The target is a putative quinol monooxygenase from Vibrio, and the sequence used may cover only one domain of it.

Target sequence: MSKVILQGHILVPDNDLEAVTQALVVHKELTLEEPGCIVFRVSQSSLQPNRFEVYEEFTSREAFEAHQQRVKTSE

The binder was a nanobody (VHH) of 116 residues, numbered here sequentially along the chain rather than by an antibody scheme.

Starting design: QVQLVESGGGLVQPRGSLRLSCAASGFTSKITTMSWYRQAPGKEREMVSTINYIRDKTNYSDSVKGRFTISRDNAKNTVYLHMNSLKPEDTAVYYCNAQYGLKDPWGQGTQVTVSS

A model of the two together, with the target as the first chain:
């Protein structure tokens, strides 16, 4: 059983910033409800408002893949 | 904005106990997650325990399961880490982290030293 850790960032165009910021708050709350989510941190950079840092931990590859499927179907 | 202040660290003997506190102030109603991380000298910061406010779901690293317990007191906006059966390997600076909206402030850290 292997924990999955992902780390990265998202760059968001100015025209999309307000909408993406609000959607990310909802996305984060929904992800935190997933059984296999250990950590889900999304934060907006104070120096670069268009940059969002992301750090995720899931209990297994299967948990991470279930997360990705949920994200796809909730578009 | 949210500010976090850790306390309760100190020097303790092996198999001893400590209780860490993380007091949150400011815009605390929007916090969704509180976590404890630790960083030993020469190592990367690692997750110790987290509590998700949505259903009070807790998670622990394998190295602390059965020995540490995270809990919260909403009236005081405070999260605790109850550490029992302490080992020298638990020596580290312990950091509190909060998630609120798209911000993730960190506390200043509190030193825990477990020595024989």

The site spanned a target helix (Thr21 to Glu33), the following loop, and a strand surface that included Ile38 to Gln44 and Phe52. All structures and binding effects described here came from computation, and none was measured.

## Variant 1

The substitution was glycine 101 to arginine, in CDR3, where the glycine backbone hydrogen-bonded to target Lys28. Predicted affinity was similar to that of the running best, still the starting design, which was retained. Arginine kept the same bond, probably because a backbone contact asks little of the side chain.

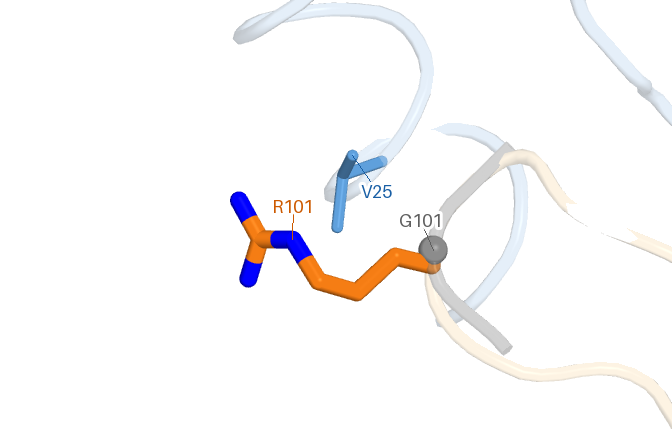
Glycine 101 to arginine near target Val25, with the old side chain gray, the new one orange and target residues blue. In every panel, a dashed line is a polar contact in that particular model; the text counts only contacts that most of the models share.

## Variant 2

This variant combined isoleucine 54 to valine with leucine 102 to lysine. Ile54, in CDR2, rested against target Glu33. Leu102, in CDR3, sat among target Thr21, Leu24, Val25, Val42 and Phe52 and hydrogen-bonded backbone to backbone with Gln44. In the prediction, the pair appeared to compromise binding, and it was discarded. No reliable complex emerged. A charged lysine in that largely nonpolar pocket was a plausible cause, though this variant could not separate the substitutions.

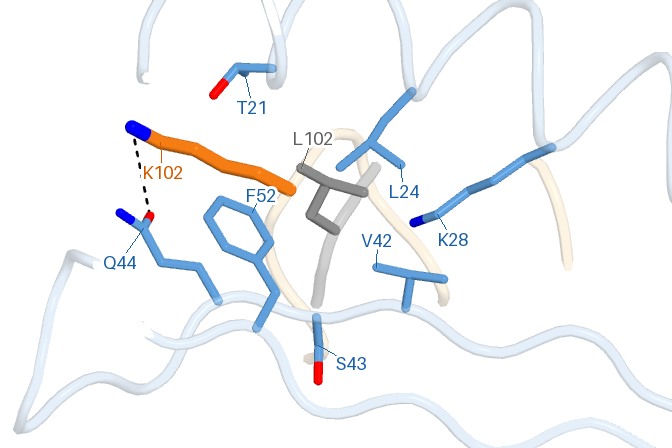
Leucine 102 to lysine, with target Thr21, Leu24, Val42 and Phe52.

## Variant 3

Threonine 32 to aspartate changed a CDR1 residue that only grazed target Lys28, Glu29 and Leu32. Introducing it gave an improvement in predicted binding, and the variant became the running best. Asp32 lay against Lys28 and formed a salt bridge with it, which likely outweighed the like charge of nearby target Glu29. Binder Lys30 also gained a salt bridge to Glu29.

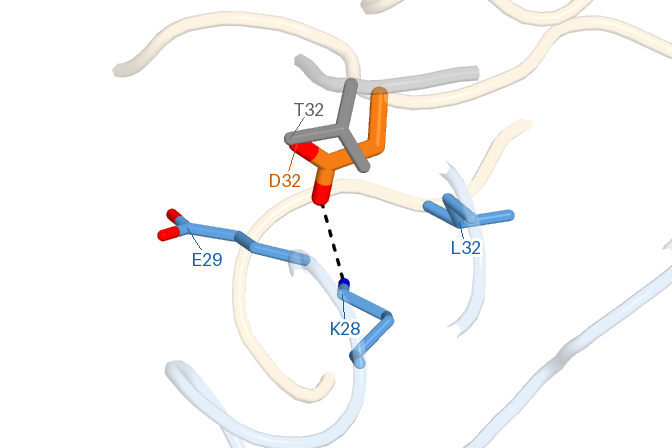
Threonine 32 to aspartate, with target Lys28, Glu29 and Leu32.

## Variant 4

Leucine 102 to valine shortened the side chain in the pocket lined by target Thr21, Leu24, Val25, Val42 and Phe52. Modelled binding rose, and the substitution was carried forward. Valine kept its contacts with Thr21 and Phe52 and the backbone bond to Gln44, while giving up the others. Those losses did not explain the gain, but a compact, beta-branched residue may have suited the strand-like backbone pairing better.

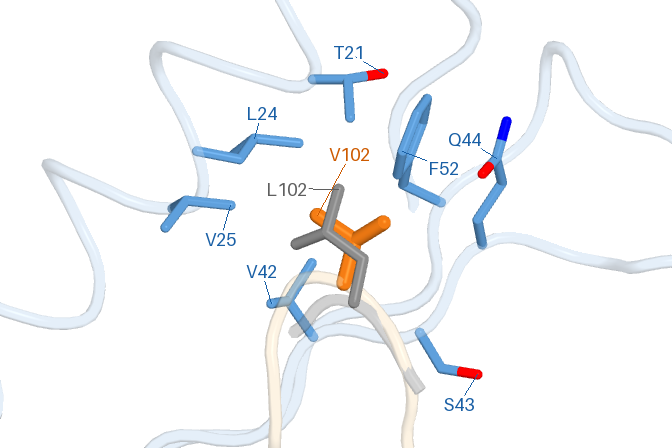
Leucine 102 to valine, with target Thr21, Leu24, Val25, Val42 and Phe52.

## Variant 5

Valine 102 to tyrosine placed an aromatic ring where valine met target Thr21 and Phe52. The predicted direction for binding was sharply downward, so valine stayed. The variant could not be placed on the target with confidence. The pocket was probably too small for tyrosine, consistent with valine having outperformed leucine.

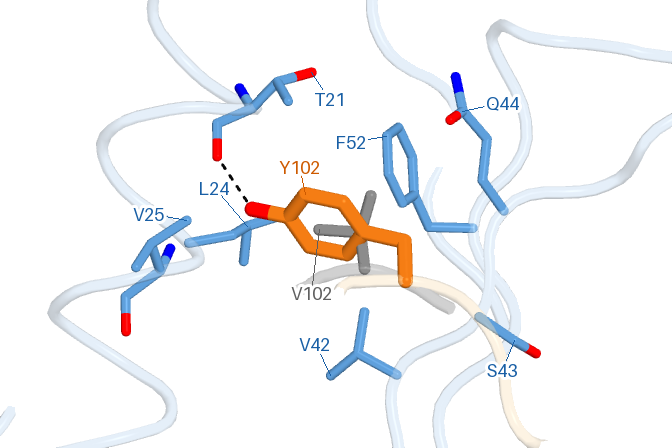
Valine 102 to tyrosine, with target Thr21, Gln44 and Phe52.

## Variant 6

Lysine 103 to arginine altered a CDR3 residue in faint contact with target Val42. Computed affinity was similar to that of the running best, and lysine was kept. Arginine only brushed Val42 and Ser43, so exchanging one long positive side chain for another apparently mattered little.

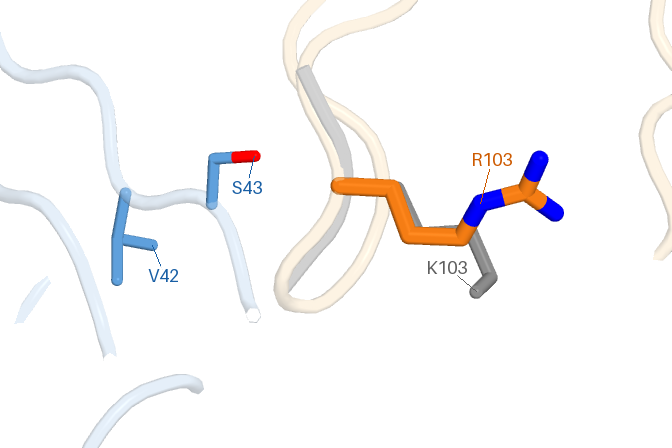
Lysine 103 to arginine, with target Val42 and Ser43.

## Variant 7

Glycine 101 to glutamate returned to the residue whose backbone bonded to target Lys28. The substitution appeared neutral in the model and was not adopted. The backbone bond persisted, and glutamate made no salt bridge to the lysine. With either charge tolerated, this position seemed to contribute through its main chain.

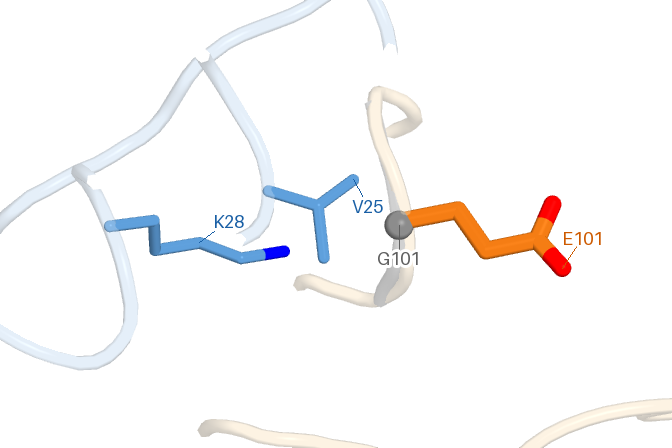
Glycine 101 to glutamate, with target Val25 and Lys28.

## Variant 8

Tyrosine 100 to glutamine replaced a CDR3 ring that only skimmed target Lys28. It brought no shift in predicted binding, and the running best stood. Glutamine was just as peripheral, suggesting that the ring had supplied little to the interface.

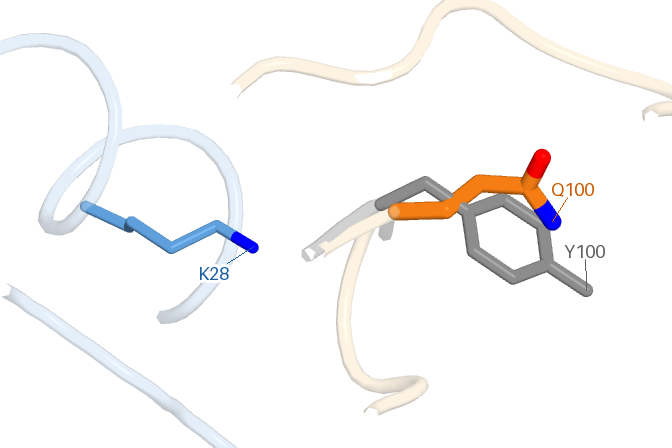
Tyrosine 100 to glutamine, with target Lys28.

## Variant 9

Aspartate 32 to threonine was paired with asparagine 52 to leucine. Asp32 held the salt bridge to target Lys28, while Asn52, in CDR2, touched target Leu32 and hydrogen-bonded to its backbone. Predicted binding dropped steeply, and both were rejected. No dependable pose was found. The reversion undid an earlier gain, and a leucine side chain cannot hydrogen-bond, so both may have contributed.

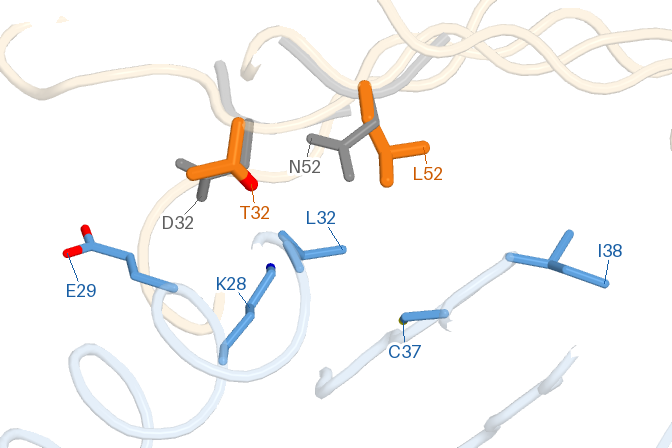
Aspartate 32 to threonine and asparagine 52 to leucine, with target Lys28, Glu29, Leu32 and Ile38.

## Variant 10

The substitutions were isoleucine 54 to arginine and tyrosine 100 to glutamate. Ile54 lay across target Glu29, Leu32 and Glu33, and Tyr100 grazed Lys28. The computed effect on binding was downward, and neither was kept. Arg54 formed a salt bridge with Glu33, while Glu100 remained marginal. However, binder Asn52 lost its bond to the target Leu32 backbone, Thr50 left target Ile38, and Asp32 no longer nestled against Lys28. This rearrangement may have cost more than the new bridge and new backbone bonds from binder Lys57 returned.

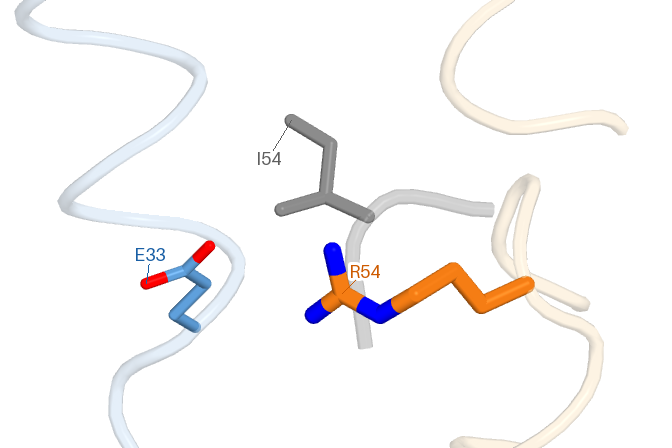
Isoleucine 54 to arginine beside target Glu33, with the old binder laid onto the new pose.

## Variant 11

Threonine 50 to valine exchanged a hydroxyl for a methyl group at a CDR2 position touching target Ile38. Predicted affinity was higher, making this the running best. Valine kept the contact, and a fully nonpolar side chain of the same size probably matched isoleucine better. Elsewhere, binder Thr33, Gln99 and Val102 gained contacts with target Leu32, Lys28 and Val42, respectively.

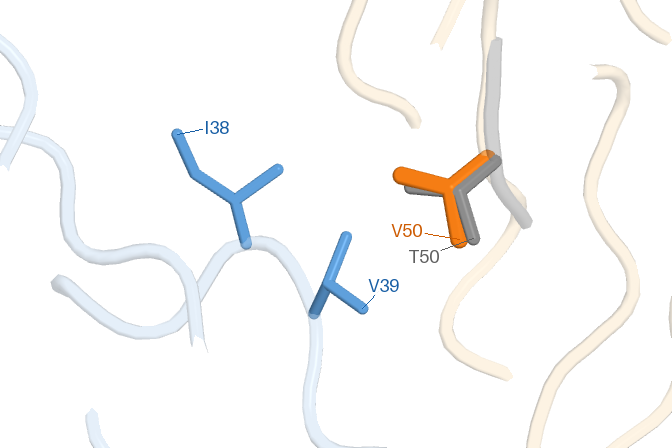
Threonine 50 to valine, with target Ile38 and Val39.

## Variant 12

Glutamine 99 to leucine came together with tyrosine 100 to glutamine. Gln99, in CDR3, contacted target Lys28, Arg41 and Val42 and hydrogen-bonded to the Val42 backbone, whereas Tyr100 hardly reached Lys28. The pair appeared to compromise modelled binding severely and was set aside. Leu99 still met Lys28 and Arg41, but the hydrogen bond was gone, and binder Val102 and Lys103 also lost their hold on Val42. Because the position 100 substitution had been neutral on an earlier design, losing Gln99 was the likelier cause.

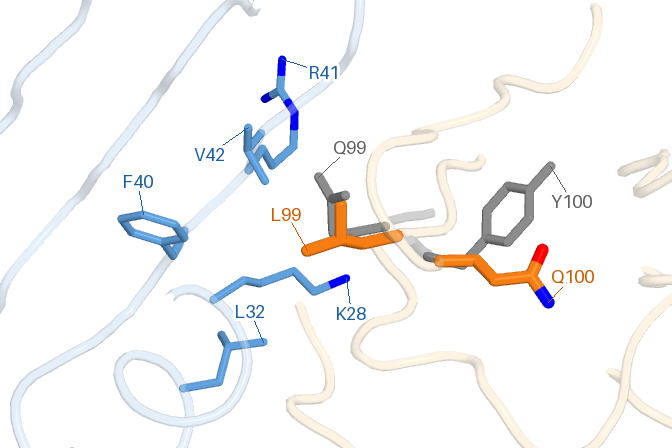
Glutamine 99 to leucine and tyrosine 100 to glutamine, with target Lys28, Arg41 and Val42.

## Variant 13

Isoleucine 54 to valine, now alone, trimmed the side chain lying over target Glu29, Leu32 and Glu33. The result was no shift in computed binding, and isoleucine remained. Valine lost Glu29 but kept Leu32 and Glu33, which apparently sufficed. This also pointed to Lys102 as the likelier source of the decline in variant 2.

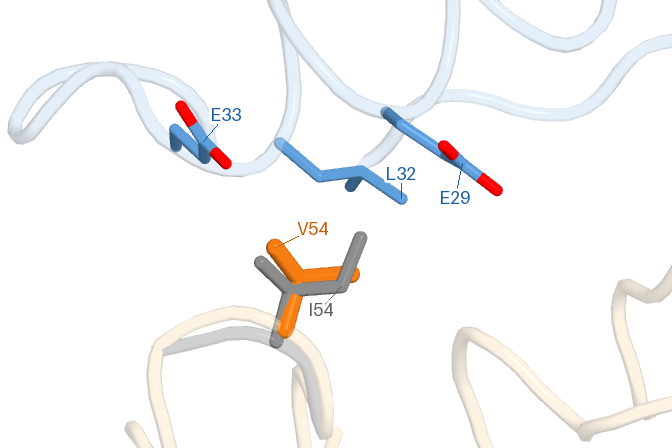
Isoleucine 54 to valine, with target Glu29, Leu32 and Glu33.

## Variant 14

Valine 50 to tyrosine enlarged the residue facing target Ile38. Predicted binding dropped heavily, and valine was retained. The model gave no trustworthy arrangement of the complex. A space that accommodated threonine and valine probably had no room for an aromatic ring.

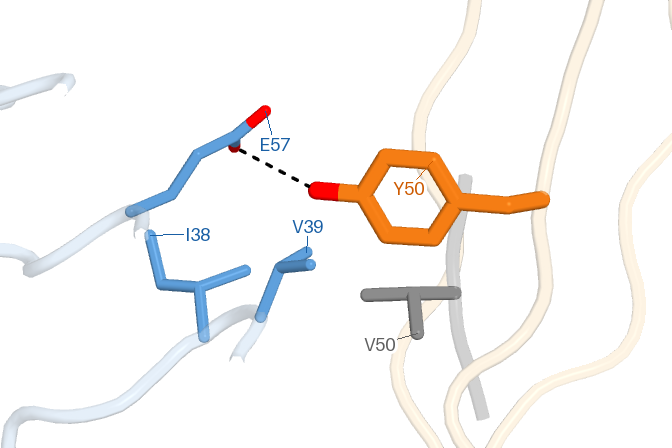
Valine 50 to tyrosine, with target Ile38, Val39 and Glu57.

## Variant 15

Isoleucine 54 to arginine was tried by itself, again replacing the contact with target Glu29, Leu32 and Glu33. The direction of predicted binding was strongly downward, leaving the running best unchanged. No convincing pose was obtained. Despite the neighboring glutamates, this spot seemed to prefer a compact nonpolar side chain to a long charged one, in keeping with variants 10 and 13.

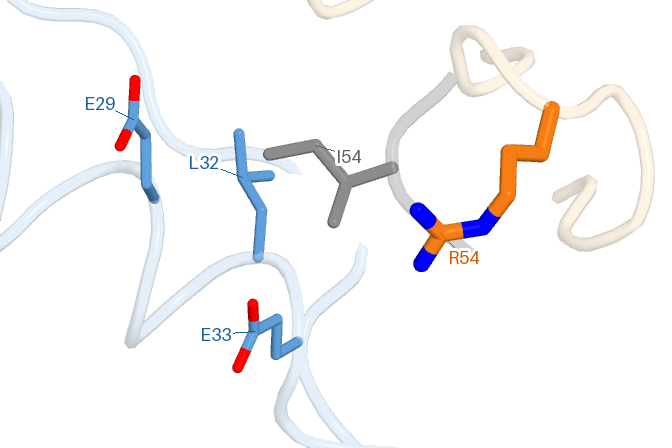
Isoleucine 54 to arginine near target Glu29, Leu32 and Glu33, with the variant laid onto the earlier design's pose.

## Variant 16

Lysine 30 to asparagine removed a CDR1 charge that, in this model of the running best, only just reached target Glu29. Expected affinity was similar, and lysine was kept. Asparagine made no consistent contact with the target, suggesting that the salt bridge seen earlier was dispensable.

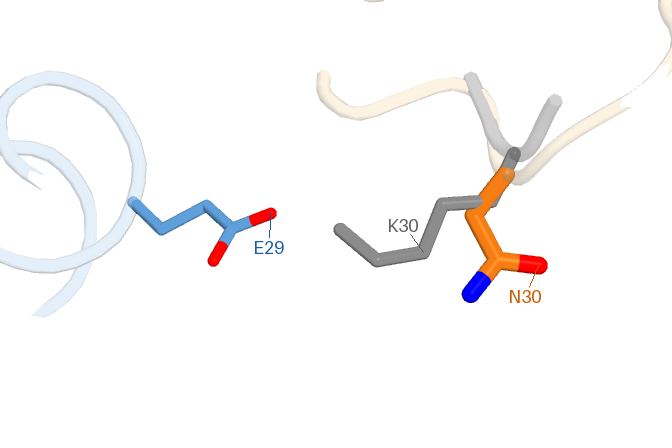
Lysine 30 to asparagine, with target Glu29.

## Variant 17

Threonine 58 to proline was combined with asparagine 97 to leucine. Thr58, in CDR2, had no stable target contact, and Asn97, in CDR3, lightly touched target Arg41. Together they appeared to boost predicted binding, and both entered the running best. Leu97 settled against Arg41, taking over a contact that binder Trp106 lost, and framework Met47 gained one with target Val39. Pro58 stayed off the interface. Leucine may have covered the nonpolar stem of the arginine and proline may have stiffened the backbone, but their effects were not separated.

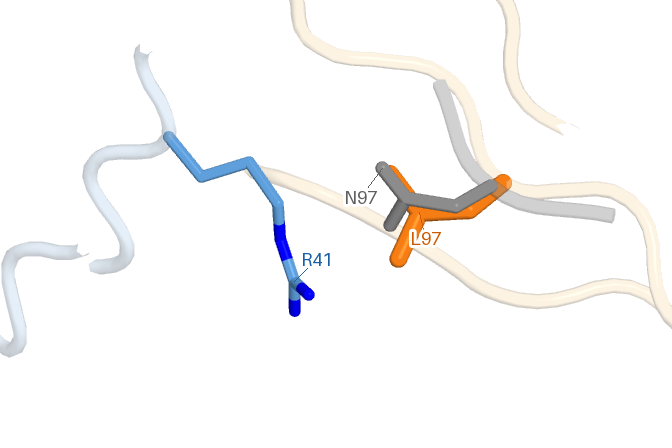
Asparagine 97 to leucine, with target Arg41.

## Variant 18

This variant joined aspartate 32 to glutamine with tyrosine 100 to isoleucine. Asp32 touched target Lys28 and Leu32 and was salt-bridged to the lysine, while Tyr100 skimmed Lys28. Introducing the pair gave a decline in modelled binding, and it was not kept. Gln32 contacted Lys28 and Glu29 but offered the lysine a neutral hydrogen bond in place of the salt bridge, and Ile100 had no lasting contact. The lost charge was a plausible cause, although isoleucine could not be excluded.

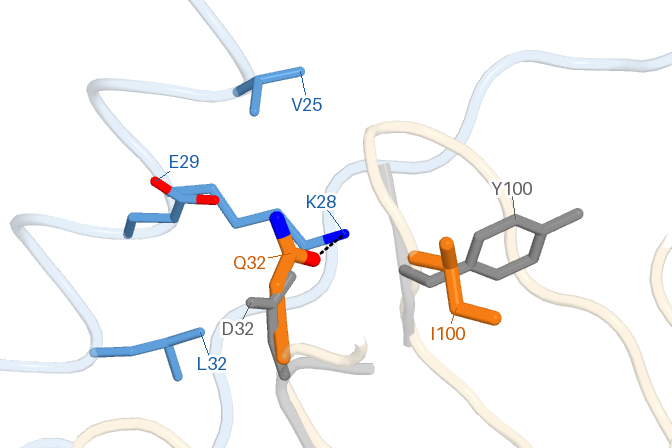
Aspartate 32 to glutamine and tyrosine 100 to isoleucine, with target Lys28, Glu29 and Leu32.

## Variant 19

Arginine 55 to leucine accompanied leucine 97 to aspartate. Arg55, in CDR2, lay along target Leu32, Glu33 and Pro35, and Leu97 leaned on target Arg41. Computed binding dropped, and both were rejected. Leu55 reached only Glu33. Asp97 formed a salt bridge with Arg41, but binder Met47 lost target Val39. The bridge apparently did not compensate for the reduced packing, though neither substitution could be singled out.

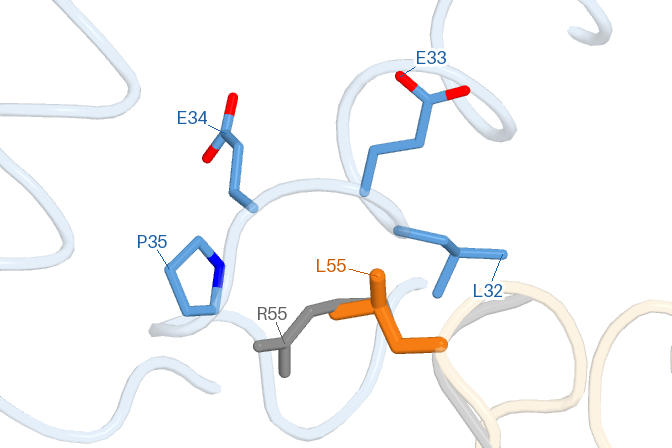
Arginine 55 to leucine, with target Leu32, Glu33, Glu34 and Pro35.

## What the predictions favor

The best design overall was variant 17, carrying threonine 32 to aspartate, threonine 50 to valine, threonine 58 to proline, asparagine 97 to leucine and leucine 102 to valine. It was predicted to bind far better than the starting design, with moderate confidence in the modelled interface.

Final design: QVQLVESGGGLVQPRGSLRLSCAASGFTSKIDTMSWYRQAPGKEREMVSVINYIRDKPNYSDSVKGRFTISRDNAKNTVYLHMNSLKPEDTAVYYCLAQYGVKDPWGQGTQVTVSS

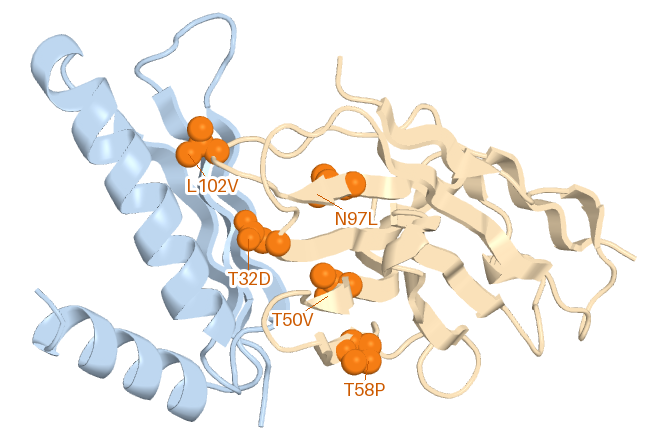
The whole final complex, with the target pale blue, the binder pale orange and side chains that differ from the start as orange spheres.

Along the target helix, the predictions favored aspartate at binder position 32 to pair with Lys28, and isoleucine or valine at 54 over Leu32 and Glu33. Binder Asn52 and Arg55 also held this region, though each was replaced only alongside another substitution.

On the target strands, the models preferred valine at binder position 50 against Ile38 and at 102 beside Thr21 and Phe52. Gln99 seemed to be needed for its bond to the target Val42 backbone. Target Arg41 was engaged by binder Leu97, favored together with Pro58, and by Tyr37 and Asp104, which were never varied. Binder positions 30, 100, 101 and 103 tolerated the single substitutions tried.

The predictions argued against aromatic bulk at binder positions 50 and 102, arginine at 54 and probably lysine at 102. They also discouraged giving up the charge at 32 or the hydrogen-bonding side chains at 52 and 99, or trading close packing for a new salt bridge.